# Side-chain review of a minibinder against a GNAT family N-acetyltransferase

Target, a GNAT family N-acetyltransferase from Actinomycetes: MARLVLPTVAVHRSYLAAWDELEPGDERWMGAYSFTEEQIPRSQVSTPEGFAQLVEELKAQADPFRARLPHLVPMTSLWFVEGDEWLGRLSIRHELTPQLHELGGHIGYVVRPSARRQGYATQMLEQSLPFAAKLGIDPALVTCDEDNDASRKVIEACGGEFEDNRHGKLRYWVPTRTT

Starting minibinder, 71 residues: GLTYEEQLIELHLQIGAVLKEAARKEKAGELTPEIYEELFDELMRLKKEMNRVEKELNEKTGKFFDPKTVQ

A model of the two together, with the target as the first chain:
């Protein structure tokens, strides 16, 4: 059964395989970013030591004392896992900056290309809502590109109420305490 | 009941809440040595609990301790 978990070294092989499914230029979807928003390269992540460093970095991004760029906020990173298989990731930003309020929202998620269209995005978003509630987020802002029908259906299936379209982003408020 | 995986996420969120309270009190000038010690003790308790739950999860999933890796 697939579940949201904290980042873990146990899925290293599958994480790398998921990275190799991406088209060139899409590496940002793996979520391997430092606190300065620099992409951590696959060559670093491919080693056991580098992957352990990524896992600890992602956990540390939730720490409000962690040094970060002035416009960034604490963020909880969760991985969607079944057995040792990495299926995707979900992030919960603890608060909204003006940019996040307009475009990025509280919750962002990505499903591994080979795992798409199996209902995993809906399961990820549903499973994240109690955690967002414990962070004091209710309702959660979740956005998608206006031409992304799959993501729109996921958000609506999770009870999202449409607010508006800003710069090509559909903005929804999802209740976190009704599930 | 929570699965071990869910417990780990919950503990991670509780650690974050302790850190947020510490940051709030520091900004307000209310972080006395006594309050600091209480928050630090709670943080250490939560981290120890996370380690315990992670160990139990590893044992449940059939991951075996290699004597070389536990030294």
């Amino acid at each position: 059964m697939a579940r949201l978990v904290l980042p873990t070294v146990a899925v290293h092989r599958s994480y790398l395989a998921a990275w190799d499914e991406l088209e060139p230029g899409d590496e940002r979807w793996m979520g391997a970013y430092s606190f300065t928003e620099e992409q951590i390269p696959r060559s670093q992540v491919s080693t056991p030591e580098g992957f352990a460093q990524l896992v600890e970095e992602l956990k540390a991004q939730a720490d409000p004392f962690r040094a970060r760029l002035p416009h960034l906020v604490p963020m909880t990173s969760l991985w969607f896992v079944e057995g040792d298989e990495w299926l995707g990731r979900l992030s919960i930003r603890h608060e909204l900056t003006p940019q996040l309020h307009e475009l990025g929202g509280h919750i962002g998620y990505v499903v591994r290309p080979s795992a798409r269209r199996q209902g995993y995005a809906t399961q990820m978003l549903e499973q994240s809502l109690p955690f967002a509630a414990k962070l004091g987020i209710d309702p959660a802002l979740v956005t998608c590109d206006e031409d992304n029908d799959a993501s729109r259906k996921v958000i609506e299936a999770c009870g999202g109420e449409f607010e508006d379209n800003r710069h090509g982003k559909l903005r929804y408020w999802v209740p976190t305490r009704t599930t | 009941g929570l699965t071990y995986e869910e417990q780990l996420i919950e503990l991670h969120l509780q650690i974050g809440a302790v850190l947020k309270e510490a940051a709030r009190k520091e900004k307000a000038g209310e972080l006395t040595p006594e309050i600091y010690e209480e928050l630090f003790d709670e943080l250490m308790r939560l981290k120890k609990e996370m380690n315990r739950v992670e160990k139990e999860l590893n044992e449940k999933t059939g991951k075996f301790f290699d004597p070389k890796t536990v030294q």

The binder's first helix lay across a hydrophobic patch formed by target L4, V5, L6, L78, F131 and L135, bordered by target K59 and K134. Farther along, it met a target loop carrying D63, P64 and F65. All structures and binding outcomes described here were computed, not measured.

Each step made one mutation in the binder and was compared with the reference, meaning the best design up to that point.

## The flank at target L6 and K59

Step 1, H12V, replaced a histidine that rested against target L6 and K59. The mutation was predicted to be strongly deleterious. No reliable binding pose emerged, perhaps because a short, β-branched valine could not span the space the ring had filled.

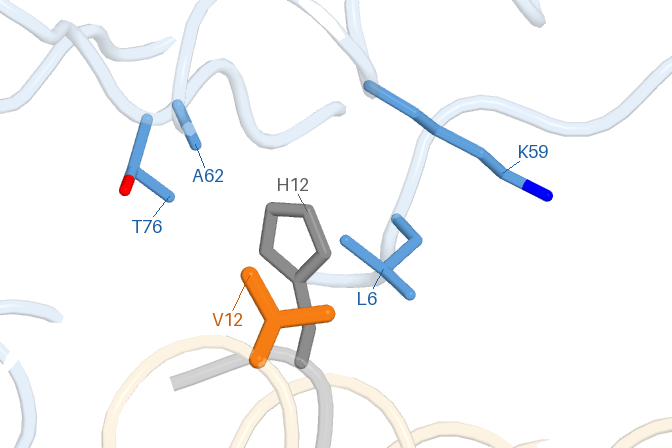
H12V beside target L6, K59, A62 and T76, with the old side chain in gray, the new one in orange and target residues in blue. The close-ups each come from a single predicted structure, whose polar contacts are dashed; the text goes by what most predictions agree on, which may be fewer bonds.

Step 2, L8F, changed a leucine that only grazed target L6. This variant was a far poorer predicted binder and could not be placed with confidence. Light contact need not mean spare room, and the rigid ring may have crowded the target or the binder itself.

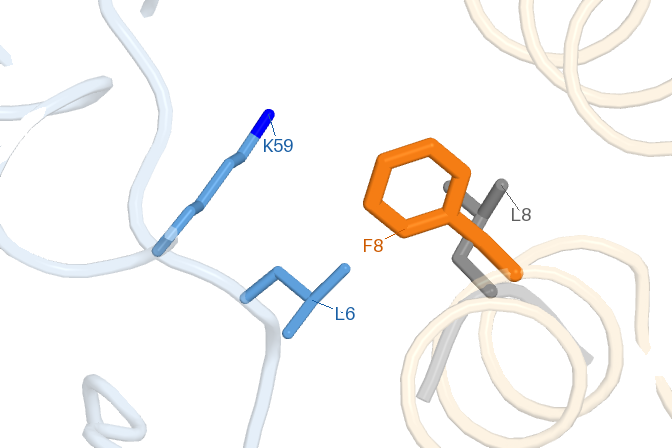
L8F, laid onto the reference pose, near target L6 and K59.

## The target's D63–F65 loop and K134 rim

In step 3, L19E altered a leucine lying against target D63, P64 and F65. The change was computed to be unfavorable. It left the pose uncertain, plausibly because the new carboxylate repelled target D63.

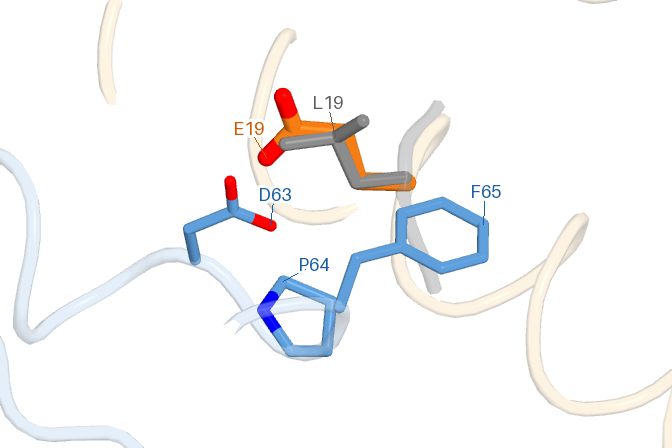
L19E with target D63, P64 and F65.

Step 4, E10D, shortened a glutamate that both leaned on target K134 and formed a salt bridge with it. The effect was predicted to be neutral, and the reference was kept. Aspartate retained the salt bridge without the packing, suggesting that the glutamate's extra methylene contributed little.

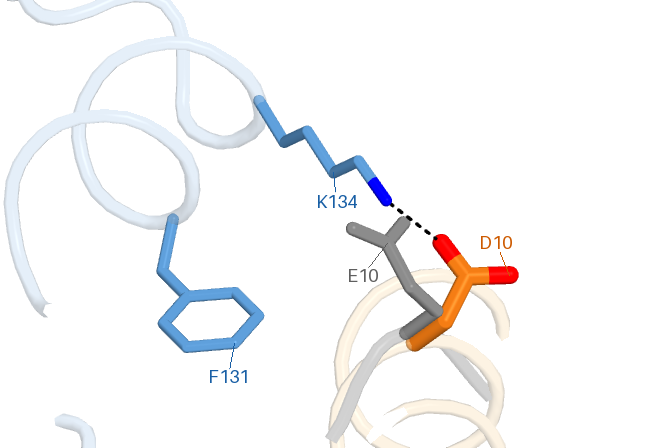
E10D with target F131 and K134.

Step 5, L19A, trimmed the leucine that contacted target D63, P64 and F65. The modelled interface deteriorated sharply, with no dependable pose. A methyl group was probably too small to cover the loop's proline and phenylalanine rings. Since alanine fared worse than glutamate, length appeared to matter here as well as charge.

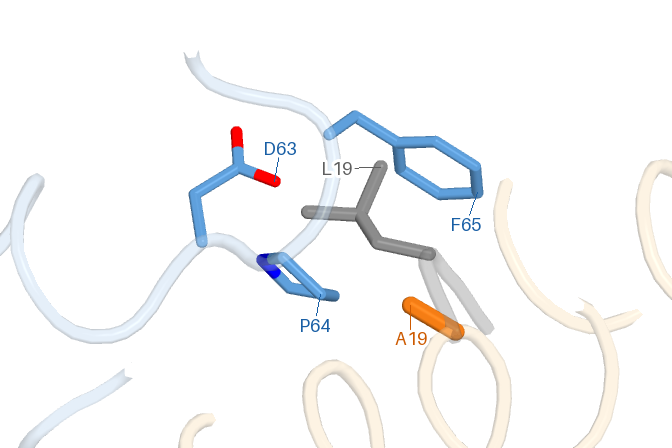
L19A facing target D63, P64 and F65.

In step 6, E10V exchanged the glutamate paired with target K134 for a small hydrophobic residue. The mutation was predicted to be beneficial, and this design became the reference. Valine lost the salt bridge but still touched target K134. Nonpolar contact with the lysine's hydrocarbon stem may have been worth more than an ion pair competing with water.

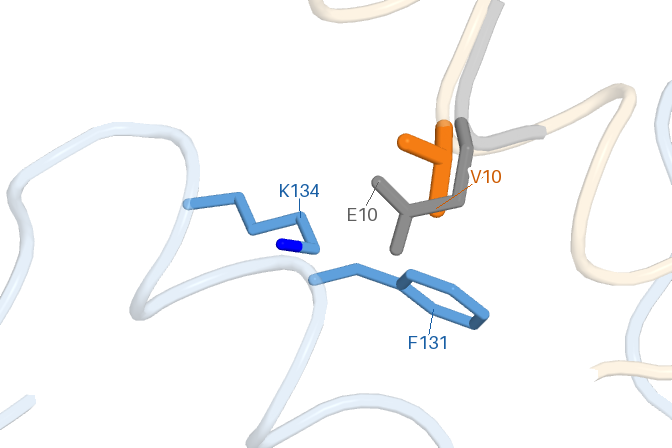
E10V next to target F131 and K134.

## The hydrophobic patch and target F65

Step 7, I9M, replaced an isoleucine nestled among target L4, V5, L6, L78 and F131. It was computed to be highly unfavorable, and no convincing complex formed. Methionine is also hydrophobic, but its longer, more flexible chain probably matched this pocket less well than the compact, branched isoleucine.

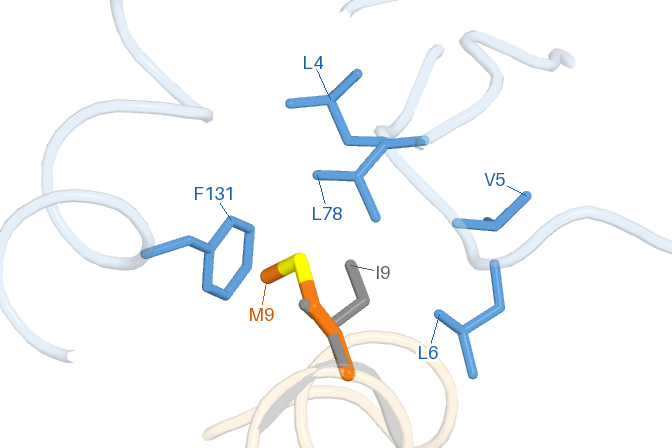
I9M, superimposed on the reference pose, among target L4, V5, L6, L78 and F131.

Step 8, A23S, added a hydroxyl to an alanine touching target F65. Predicted binding was essentially unchanged, and the mutation was not retained. Serine made the same contact, so a small polar group seemed tolerable at this edge.

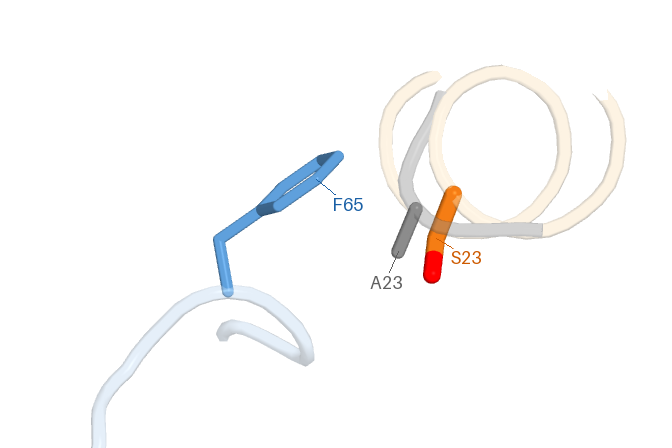
A23S beside target F65.

Step 9, A22E, changed the neighboring alanine, which also touched target F65. The result was a poorer predicted binder. Glutamate still reached the ring, so the cost may have come from holding a larger, charged group against a nonpolar surface.

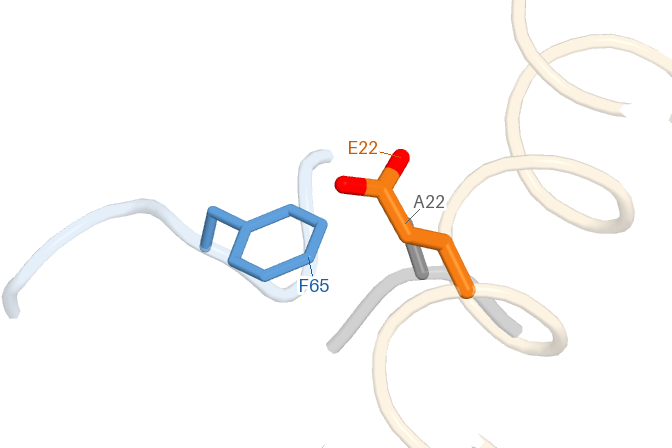
A22E beside target F65.

## The binder's C-terminal loop and the surface around target F131

In step 10, K68Y replaced a lysine in the binder's C-terminal loop that lay against target E56. The modelled interface deteriorated greatly, leaving no trustworthy pose. Losing a positive charge near an acidic residue could have been responsible, as could the bulk of the ring.

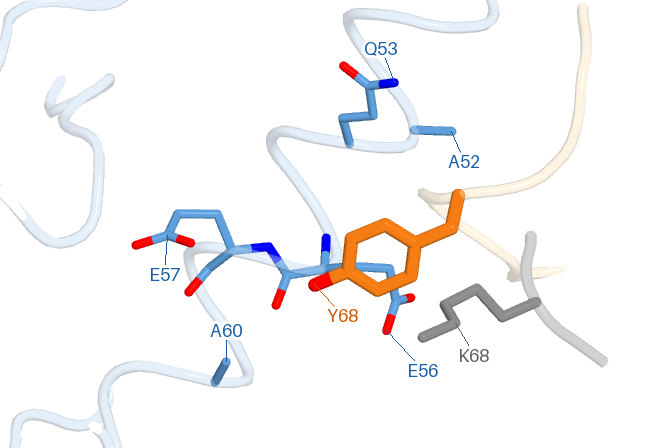
K68Y, laid onto the reference pose, with target A52, Q53, E56, E57 and A60.

Step 11, L13Y, changed a leucine that contacted target T76, F131 and L135 in the reference. It was predicted to be severely deleterious, and the binder's placement became uncertain. Tyrosine was probably too large for this mostly hydrophobic site, where its hydroxyl may also have lacked a partner.

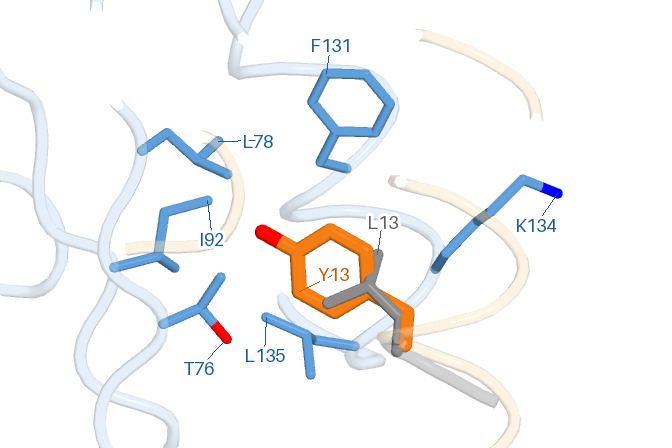
L13Y, overlaid on the reference pose, with target T76, L78, I92, F131, K134 and L135.

Step 12, I9Q, put an amide in place of the isoleucine enclosed by target L4, V5, L6, L78 and F131. The variant was a much poorer predicted binder, without a well-defined pose. Burying a polar group is costly, but methionine had also fared badly, so the pocket likely selected for shape along with hydrophobicity.

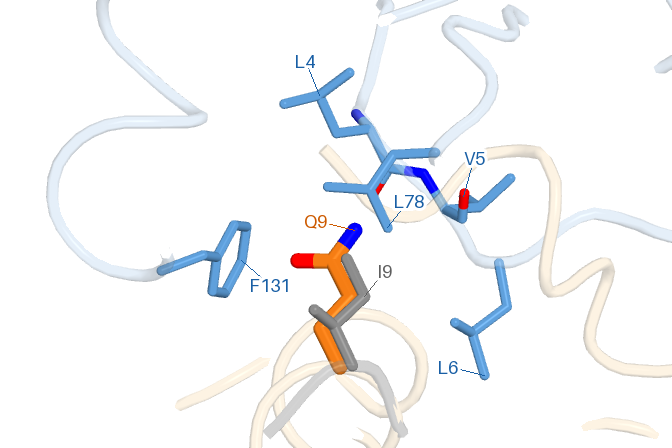
I9Q, laid onto the reference pose, among target L4, V5, L6, L78 and F131.

Step 13, E6K, reversed the charge of a glutamate resting on target F131. This was computed to be unfavorable. Lysine kept that contact, so packing did not explain the result. Repulsion from basic target residues such as R3 was one possibility.

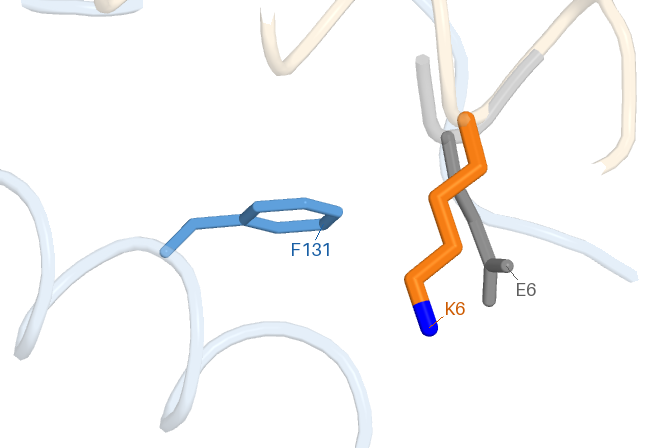
E6K with target F131.

In step 14, P67H replaced a binder loop proline that touched target V9. The change was predicted to be neutral. Histidine preserved the contact, and the binder's own F65 gained one with target A10, apparently to no net benefit. The reference still carried only E10V.

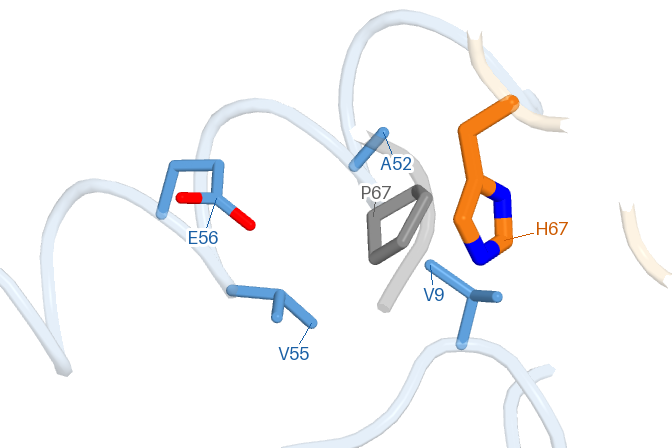
P67H near target V9, A52, V55 and E56.

## Along the first helix, between target D63 and P130

Step 15, L19K, introduced a lysine where leucine had lain across target D63, P64 and F65. The modelled interface improved, making E10V+L19K the reference. Lysine maintained those contacts and added a salt bridge to target D63. Its long stem probably stood in for leucine while its amine complemented the acid, consistent with the losses seen for alanine and glutamate.

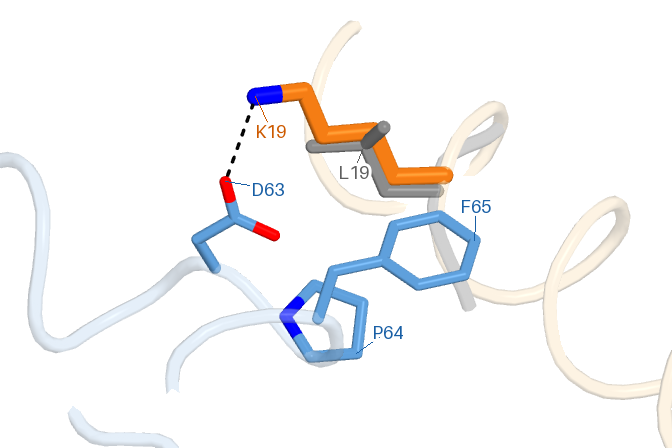
L19K against target D63, P64 and F65.

Step 16, H12I, substituted isoleucine for the histidine adjoining target L6 and K59. It was computed to be strongly unfavorable and yielded no credible pose. As with valine, a β-branched aliphatic group seemed unable to replace histidine, although whether the flat ring or its polarity mattered more remained open.

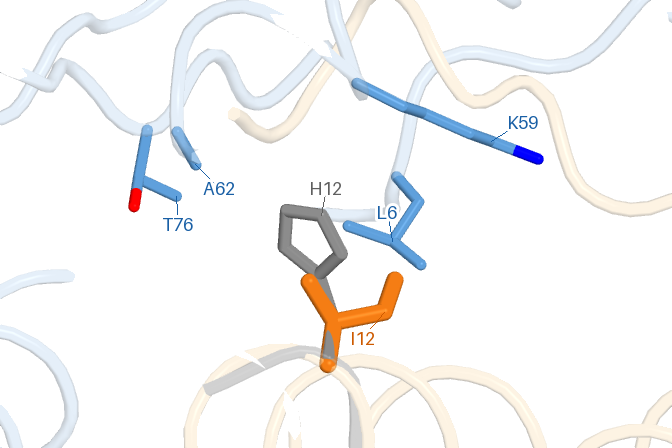
H12I, superimposed on the reference pose, with target L6, K59, A62 and T76.

Step 17, V10W, enlarged the valine that touched target K134. The variant was a better predicted binder and became the reference. Tryptophan kept that contact and extended to target P130 and F131. The broad indole likely covered nonpolar surface that the smaller residues at this position had left exposed.

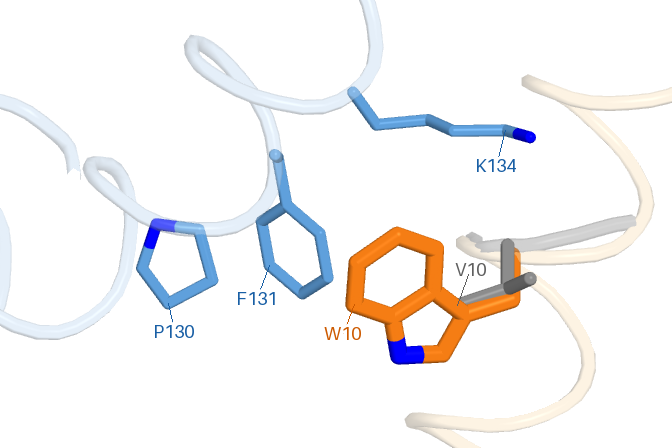
V10W with target P130, F131 and K134.

Step 18, K19R, exchanged the lysine that lay along target D63, P64 and F65 and paired with the aspartate. The modelled interface neither improved nor deteriorated appreciably, so lysine stayed. Arginine reproduced both the packing and the salt bridge, suggesting that either long, positive side chain suited the loop.

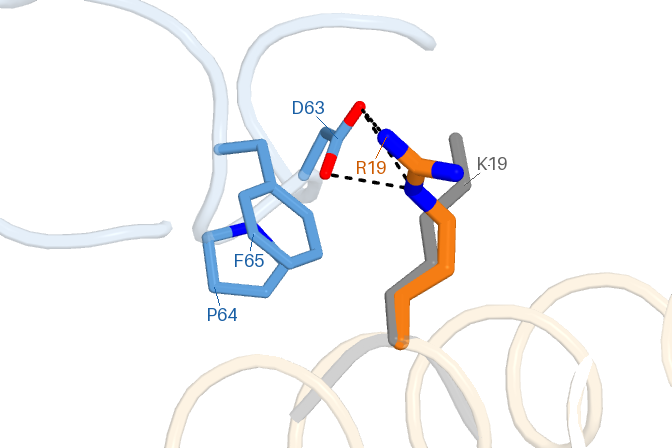
K19R with target D63, P64 and F65.

## The interface as a whole

The best design came from step 17 and differed from the start by E10W+L19K. It was a far better predicted binder than the starting design, and its interface was modelled with confidence.

Final sequence: GLTYEEQLIWLHLQIGAVKKEAARKEKAGELTPEIYEELFDELMRLKKEMNRVEKELNEKTGKFFDPKTVQ

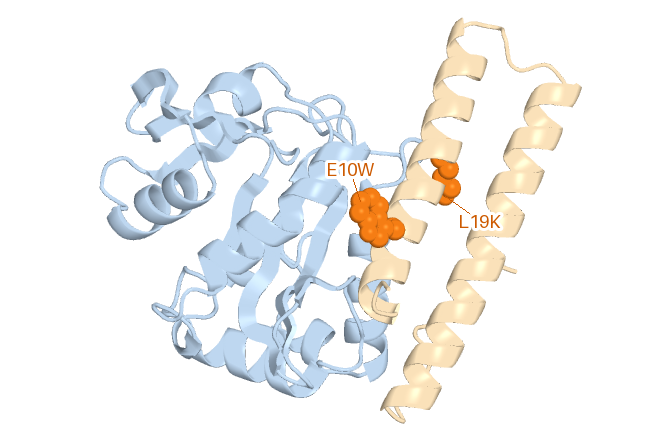
The final complex, with the target in pale blue, the binder in pale orange and the side chains changed by E10W+L19K as orange spheres.

The predictions favored a first helix anchored by I9 and L13 in the target's hydrophobic patch, with H12 against target L6 and K59. Every replacement tried at these positions was strongly deleterious in the models. Binder position 10 did best with a large aromatic group over target P130, F131 and K134. Position 19 did best with a long, positive side chain that could lie on target P64 and F65 while pairing with target D63. Small residues suited the positions beside target F65: alanine at 22, and alanine or serine at 23.

Polar contacts surrounded this core in the final model, though most were never probed by mutation. Binder E6 paired with target R3, binder E54 and D66 with target K59, and binder K63 with target D84, while binder K20 hydrogen-bonded to target H94.

The predictions argued against aromatic replacements for binder L8, L13 and K68, flexible unbranched chains at position 9, and β-branched aliphatic residues at 12. They also disfavored alanine at 19, negative charge at 19 or 22, and positive charge at 6.